Student: The target is a rhodanese-related sulfurtransferase from Pseudonocardia: MLNARATLLSPAEAAELVARDEAYLIDIRGAAAREEHGVVPAATVVDRNRLDRTFGRDSAERLDVAADPAKRVIVFCSSERGSGPVAERIARLGYPNVSHIEGGFAGWRAAELPTDAP

The starting nanobody is: QVQLVESGGGLVQAGGSLRLSCAASRRQLNLYTLAWFRQAPGKEREFVAKINWYSGSTTYGDSVKGRFTISRDKGKNTVYLQMDSLKPEDTAVYYCAAQIIISSGYLPSDFEYWGQGTQVTVSS

How does it sit?

Tutor: Every structure and outcome here is computed, with nothing measured experimentally. Numbering is sequential along each chain, without an antibody scheme.

In CDR1, Arg26 hydrogen-bonds to the backbone of target Val18 and Ala19 and forms a salt bridge with Asp21. Binder Leu31 nestles among target Val18, Ala19, Ala42, Trp108 and Pro114, while binder Tyr32 meets Ala19. CDR2's Tyr54 reaches target Pro41, Pro114, Thr115 and Asp116. In CDR3, Ile100 and Ile102 lie against a target helix, Ile101 covers target Leu113 and Pro114, and Glu112 pairs with target Arg20.

Student: What happens with R26Q and I100H?

Tutor: This mutant is predicted to be strongly deleterious. Gln26 lacks the charge that paired with target Asp21, and His100 is more polar than the isoleucine against target Ala19 and Arg20. No reliable pose emerges, and either replacement could be responsible.

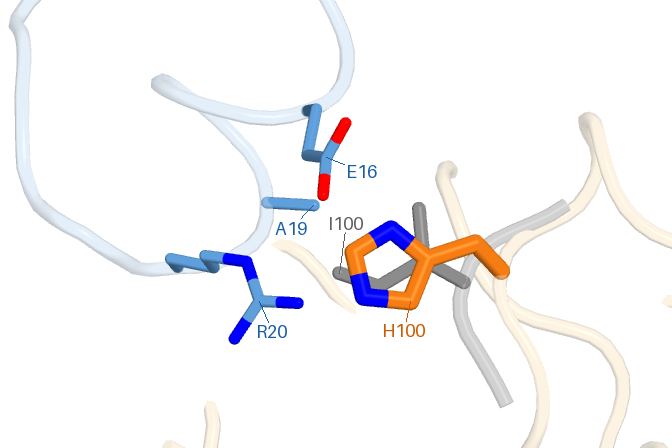
I100H, old side chain gray and new orange, with target Glu16, Ala19 and Arg20 in blue. The close-ups each come from a single predicted structure, whose polar contacts are dashed; the description keeps to bonds found in a majority of the models.

Student: And N30M with Y32F?

Tutor: The pair comes out ahead in the prediction and becomes the baseline. Asn30 only grazes target Pro41 and Pro114, whereas Met30 rests against Pro41. Phe32 keeps tyrosine's contact with target Ala19 but loses the backbone hydrogen bond. Added nonpolar contact may outweigh that loss, though neither replacement is isolated.

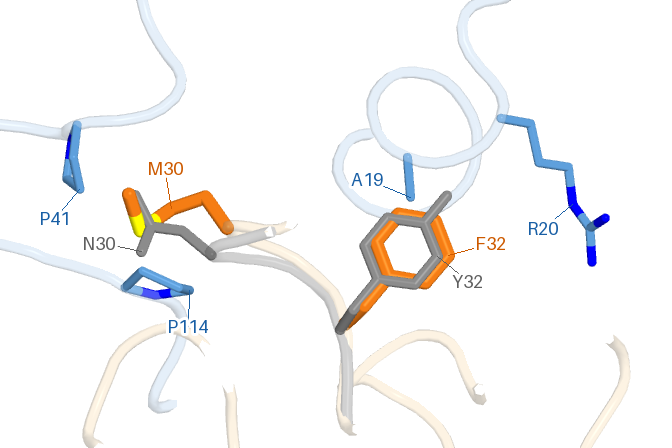
Y32F and N30M with target Ala19, Arg20, Pro41 and Pro114.

Student: What about Y54Q with Y113W?

Tutor: They are predicted to be neutral, so the baseline stays. Gln54 gives up target Thr115 but touches Pro41 and Pro114 and still hydrogen-bonds to Asp116. Either aromatic at binder position 113 only brushes target Arg20.

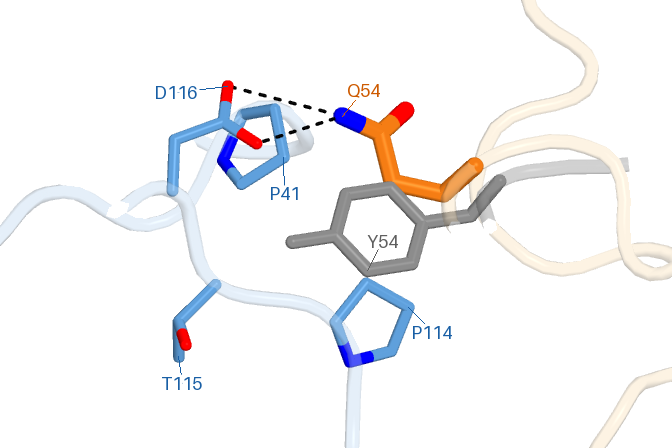
Y54Q with target Pro41, Pro114, Thr115 and Asp116.

Student: R26K with Y54T?

Tutor: The prediction is about level, and neither is kept. Lys26 bonds to the backbone of target Ala19, losing Val18 but gaining a salt bridge with Asp21. The shorter Thr54 retains only target Pro114, suggesting that tyrosine's hydrogen bonds are dispensable or compensated.

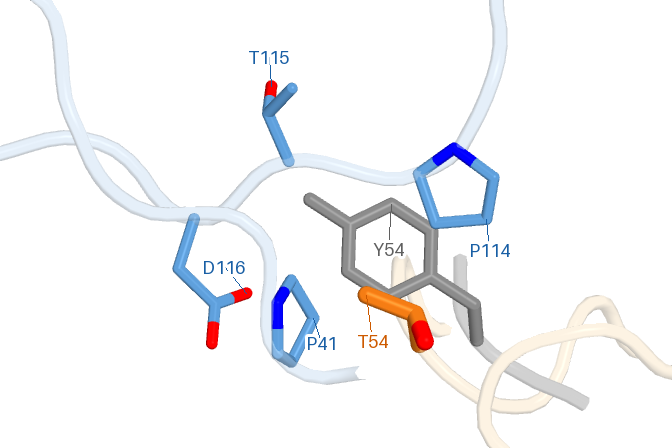
Y54T with target Pro41, Pro114, Thr115 and Asp116.

Student: What does I101L do?

Tutor: It is predicted to destabilize the complex. Leu101 keeps target Pro114 but loses Leu113, and binder Tyr54 loses its bond to target Asp116. Leucine and isoleucine are the same size, so where the side chain branches probably matters.

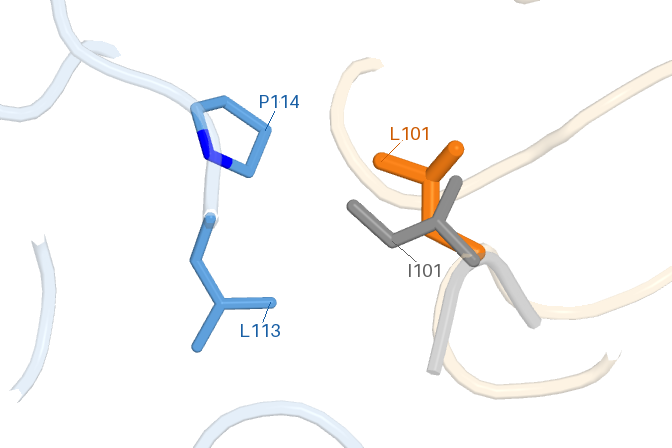
I101L with target Leu113 and Pro114.

Student: And F32Y with I100P?

Tutor: A much weaker binder is expected, with no dependable pose. Tyr32 restores the starting residue beside target Ala19. Proline restricts the backbone and removes the isoleucine lying across target Glu16, Ala19 and Arg20, a plausible but unisolated cause.

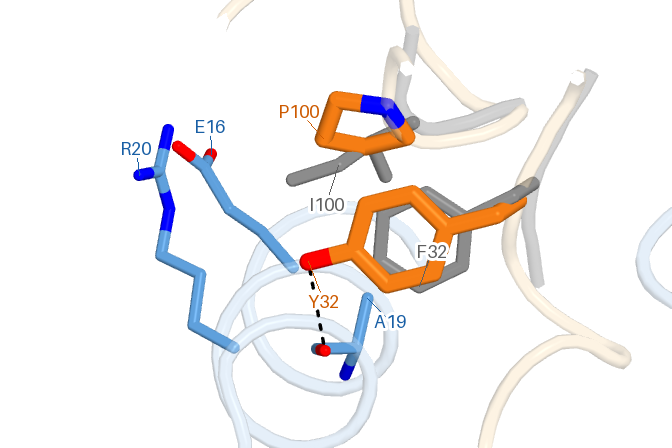
I100P and F32Y with target Glu16, Ala19 and Arg20.

Student: How about Y54D with I101M?

Tutor: This mutant falls behind in the prediction. Both new residues touch only target Pro114: Asp54 loses Thr115 and Asp116, and Met101, like leucine, loses Leu113. Repulsion between binder Asp54 and target Asp116 might contribute.

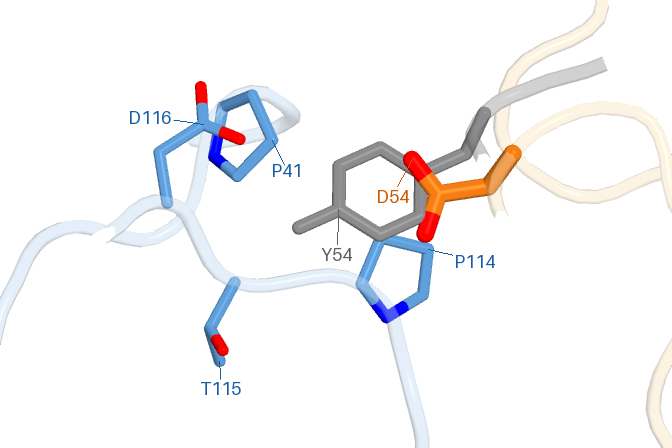
Y54D with target Pro41, Pro114, Thr115 and Asp116.

Student: I100L with Y113R?

Tutor: Together they are predicted to be deleterious. Leu100 keeps target Glu16 but loses Ala19 and Arg20, while Arg113 lacks even tyrosine's faint contact with Arg20. Isoleucine's shape may fit the helix better, although the arginine could also matter.

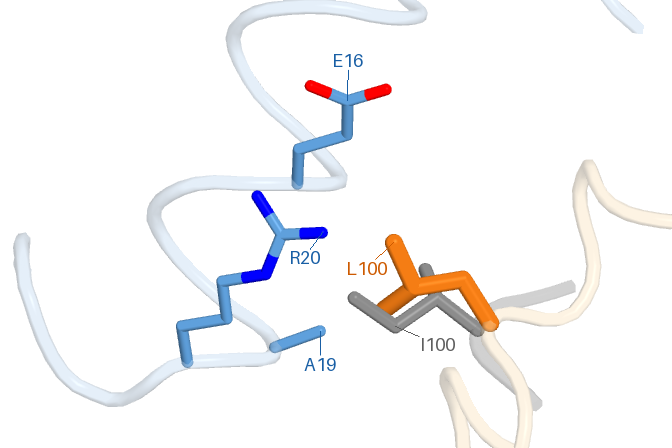
I100L with target Glu16, Ala19 and Arg20.

Student: What about Q28L with S57T?

Tutor: These are predicted to stabilize the complex, and both enter the baseline. Gln28 has no lasting contact, but Leu28 reaches target Ala42, and binder Met30 adds Ala42 and Pro114. Position 57 stays clear of the target either way. A broader hydrophobic patch is a plausible explanation.

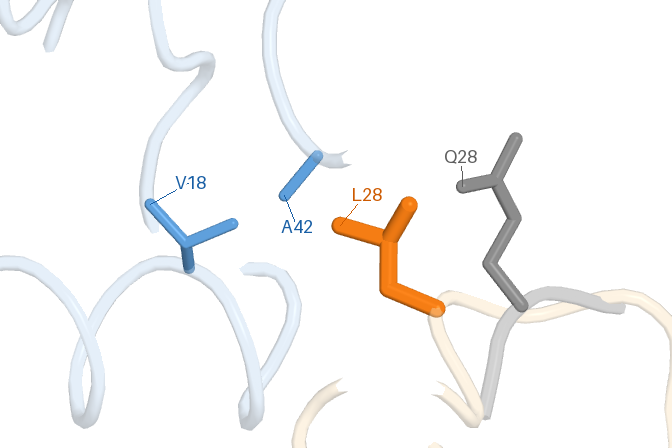
Q28L with target Val18 and Ala42.

Student: And M30F with Y54L?

Tutor: The mutant comes out far behind in the prediction. Phe30 meets target Pro41, Ala42 and Pro114 as methionine does, but binder Leu31 loses Ala42, and Leu54 loses target Thr115. The rigid ring may crowd its neighbor, though these contacts hardly explain so large a drop.

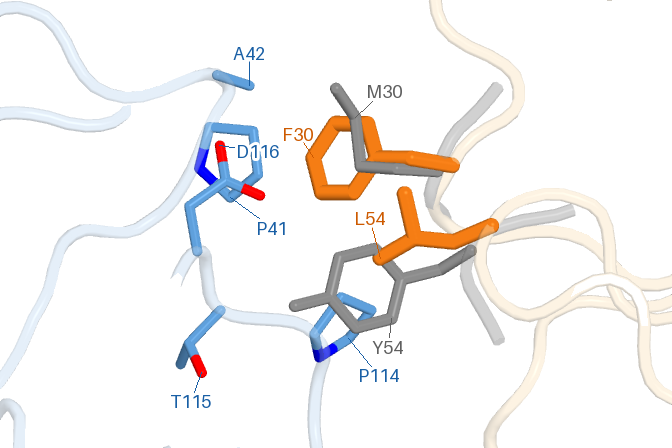
M30F and Y54L with target Pro41, Ala42, Pro114, Thr115 and Asp116.

Student: L28I with F32H?

Tutor: That is predicted to be severely deleterious. Isoleucine moves the branch point of the residue facing target Ala42, and histidine adds polarity where phenylalanine covers target Ala19. Without a trustworthy pose, the cause remains open.

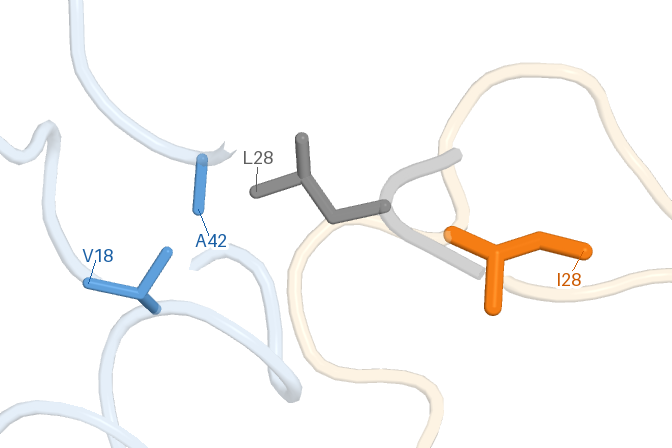
L28I, laid onto the earlier design's pose, with target Val18 and Ala42.

Student: What does I102T do?

Tutor: It is predicted to be beneficial and joins the baseline. Thr102 preserves contact with target Ala12 and Glu16 and adds a hydrogen bond to Glu16, which binder Ile100 also touches again. Threonine branches like isoleucine but carries a hydroxyl, which probably suits this partly charged surface.

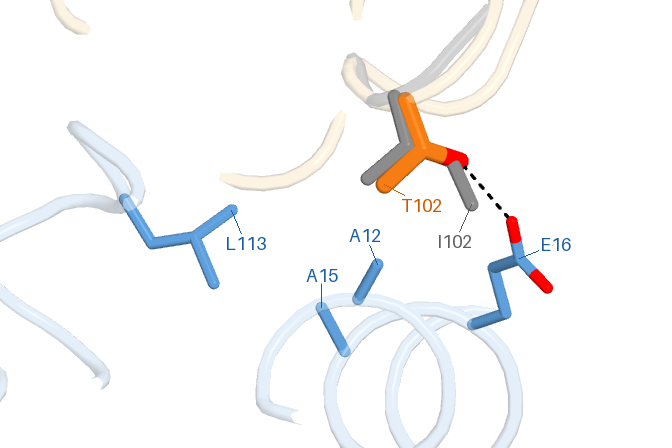
I102T with target Ala12, Ala15, Glu16 and Leu113.

Student: How about M30R with Y54R?

Tutor: They are predicted to destabilize the complex greatly. Arg30 gains a salt bridge with target Asp116 but loses Ala42 and Pro114. Arg54 loses target Thr115, and binder Leu31 loses Ala42. The charge pair apparently cannot repay the lost packing.

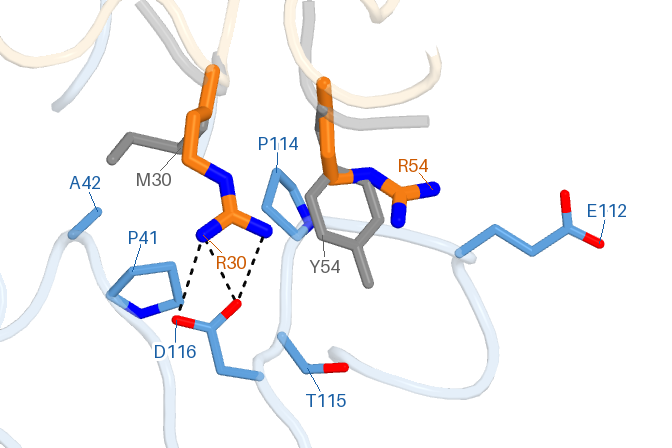
M30R and Y54R with target Pro41, Ala42, Glu112, Pro114, Thr115 and Asp116.

Student: L28E with M30I?

Tutor: This is expected to be a far weaker binder. The pose changes: Glu28 meets target Glu112 and Leu113 instead of Ala42, and Ile30 leaves the prolines for target Ala15, Glu16 and Ala19. A charge may be unwelcome on the original nonpolar patch, but the replacements' effects are not separated.

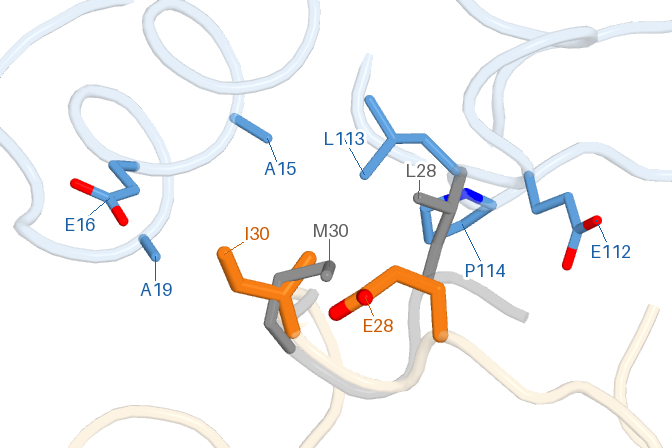
M30I and L28E, with the old binder laid onto the new pose, beside target Ala15, Glu16, Ala19, Glu112, Leu113 and Pro114.

Student: And L28G with Y113E?

Tutor: The prediction puts it behind the baseline. Gly28 has no side chain to reach target Ala42, and Glu113 makes no persistent contact. Binder Arg27 now bonds to the backbone of target Val18 and Ala19 and replaces Arg26 against Asp21, suggesting that CDR1 rearranges.

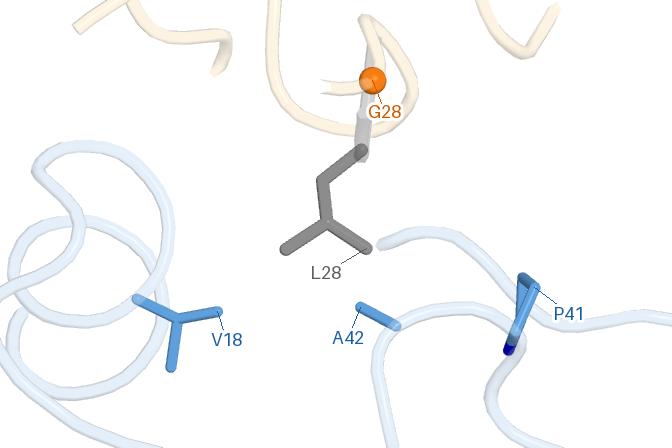
L28G with target Val18, Pro41 and Ala42.

Student: M30V with Y54S?

Tutor: The pair is predicted to be neutral and is not carried forward. Val30, smaller but still nonpolar, keeps target Pro41, Ala42 and Pro114. Ser54 loses target Thr115 while retaining Pro114.

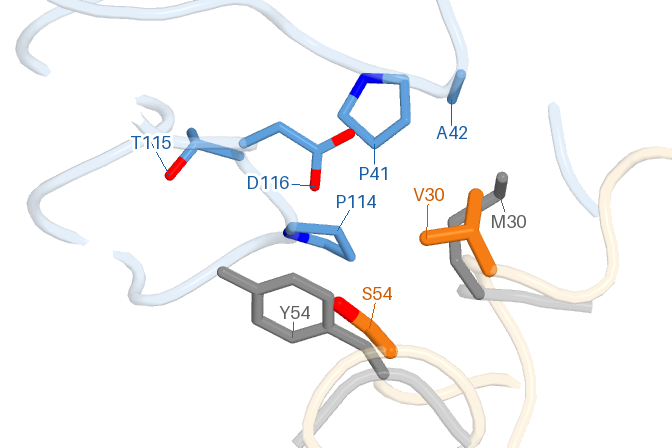
M30V and Y54S with target Pro41, Ala42, Pro114, Thr115 and Asp116.

Student: What about M30V with T102F?

Tutor: Here the predicted destabilization is large. Val30 again keeps its contacts. Phe102 touches target Ala12, Ala15 and Leu113 but loses Glu16 and its hydrogen bond, and binder Ile100 loses Glu16 too. Since valine is tolerated alongside Ser54, the bulky phenylalanine is the likelier cause.

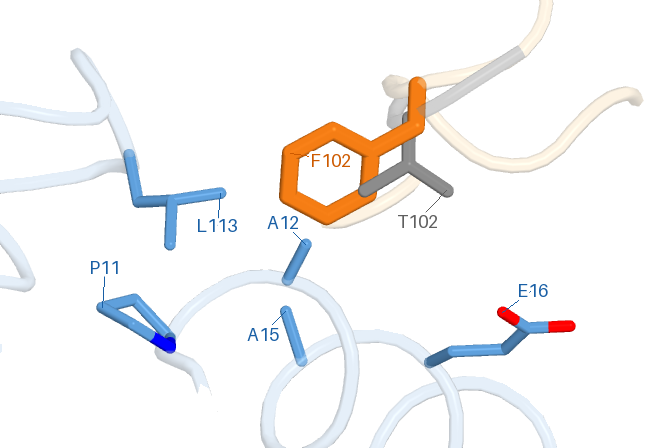
T102F with target Pro11, Ala12, Ala15, Glu16 and Leu113.

Student: And Y54F?

Tutor: It is expected to bind about equally, so tyrosine stays. Phe54 still lies against target Pro114 and Thr115 without the backbone hydrogen bond, implying that the hydroxyl adds little.

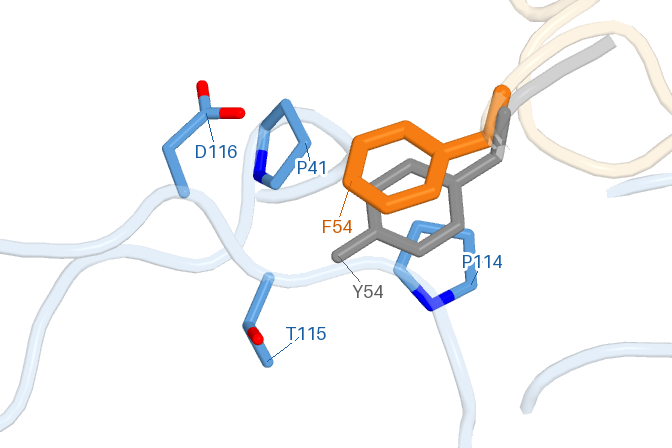
Y54F with target Pro41, Pro114, Thr115 and Asp116.

Student: Which design is best overall?

Tutor: The one carrying Q28L, N30M, Y32F, S57T and I102T comes out far ahead of the start in the prediction, with a confidently modelled interface: QVQLVESGGGLVQAGGSLRLSCAASRRLLMLFTLAWFRQAPGKEREFVAKINWYSGTTTYGDSVKGRFTISRDKGKNTVYLQMDSLKPEDTAVYYCAAQIITSSGYLPSDFEYWGQGTQVTVSS

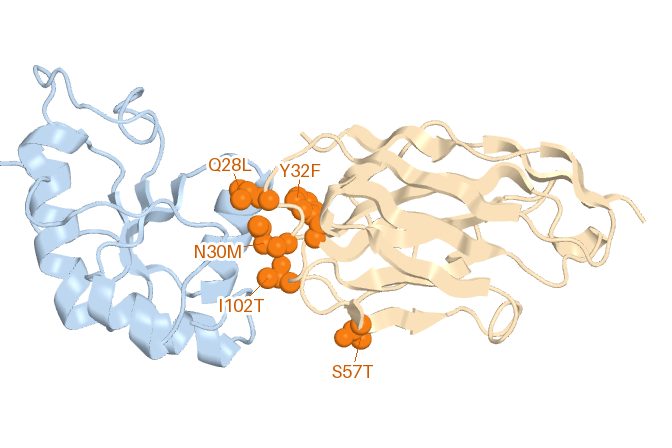
The final complex, target pale blue and binder pale orange, with side chains that differ from the start as orange spheres.

Student: What does this target want from a binder?

Tutor: The predictions favor a nonpolar CDR1 face: Leu28 on target Ala42, methionine or perhaps valine at 30 over target Pro41, Ala42 and Pro114, and Phe32 on target Ala19. Arginine, or perhaps lysine, at 26 supplies hydrogen bonds to the target's backbone. Binder Leu31 and Glu112 provide central packing and a salt bridge, though neither is varied.

In CDR3, they favor beta-branched residues: Ile100 along the helix, Ile101 against target Leu113 and Pro114, and Thr102 bonding to target Glu16. Binder position 54 is more forgiving, accepting phenylalanine and, in paired mutants, uncharged polar residues.

They disfavor leucine at binder position 101. With less certainty, because the replacements come in pairs, they also disfavor other departures from isoleucine at 100 or 101, a large ring at 30 or 102, histidine at 32, glycine or isoleucine at 28, and charges at 28, 30 or 54.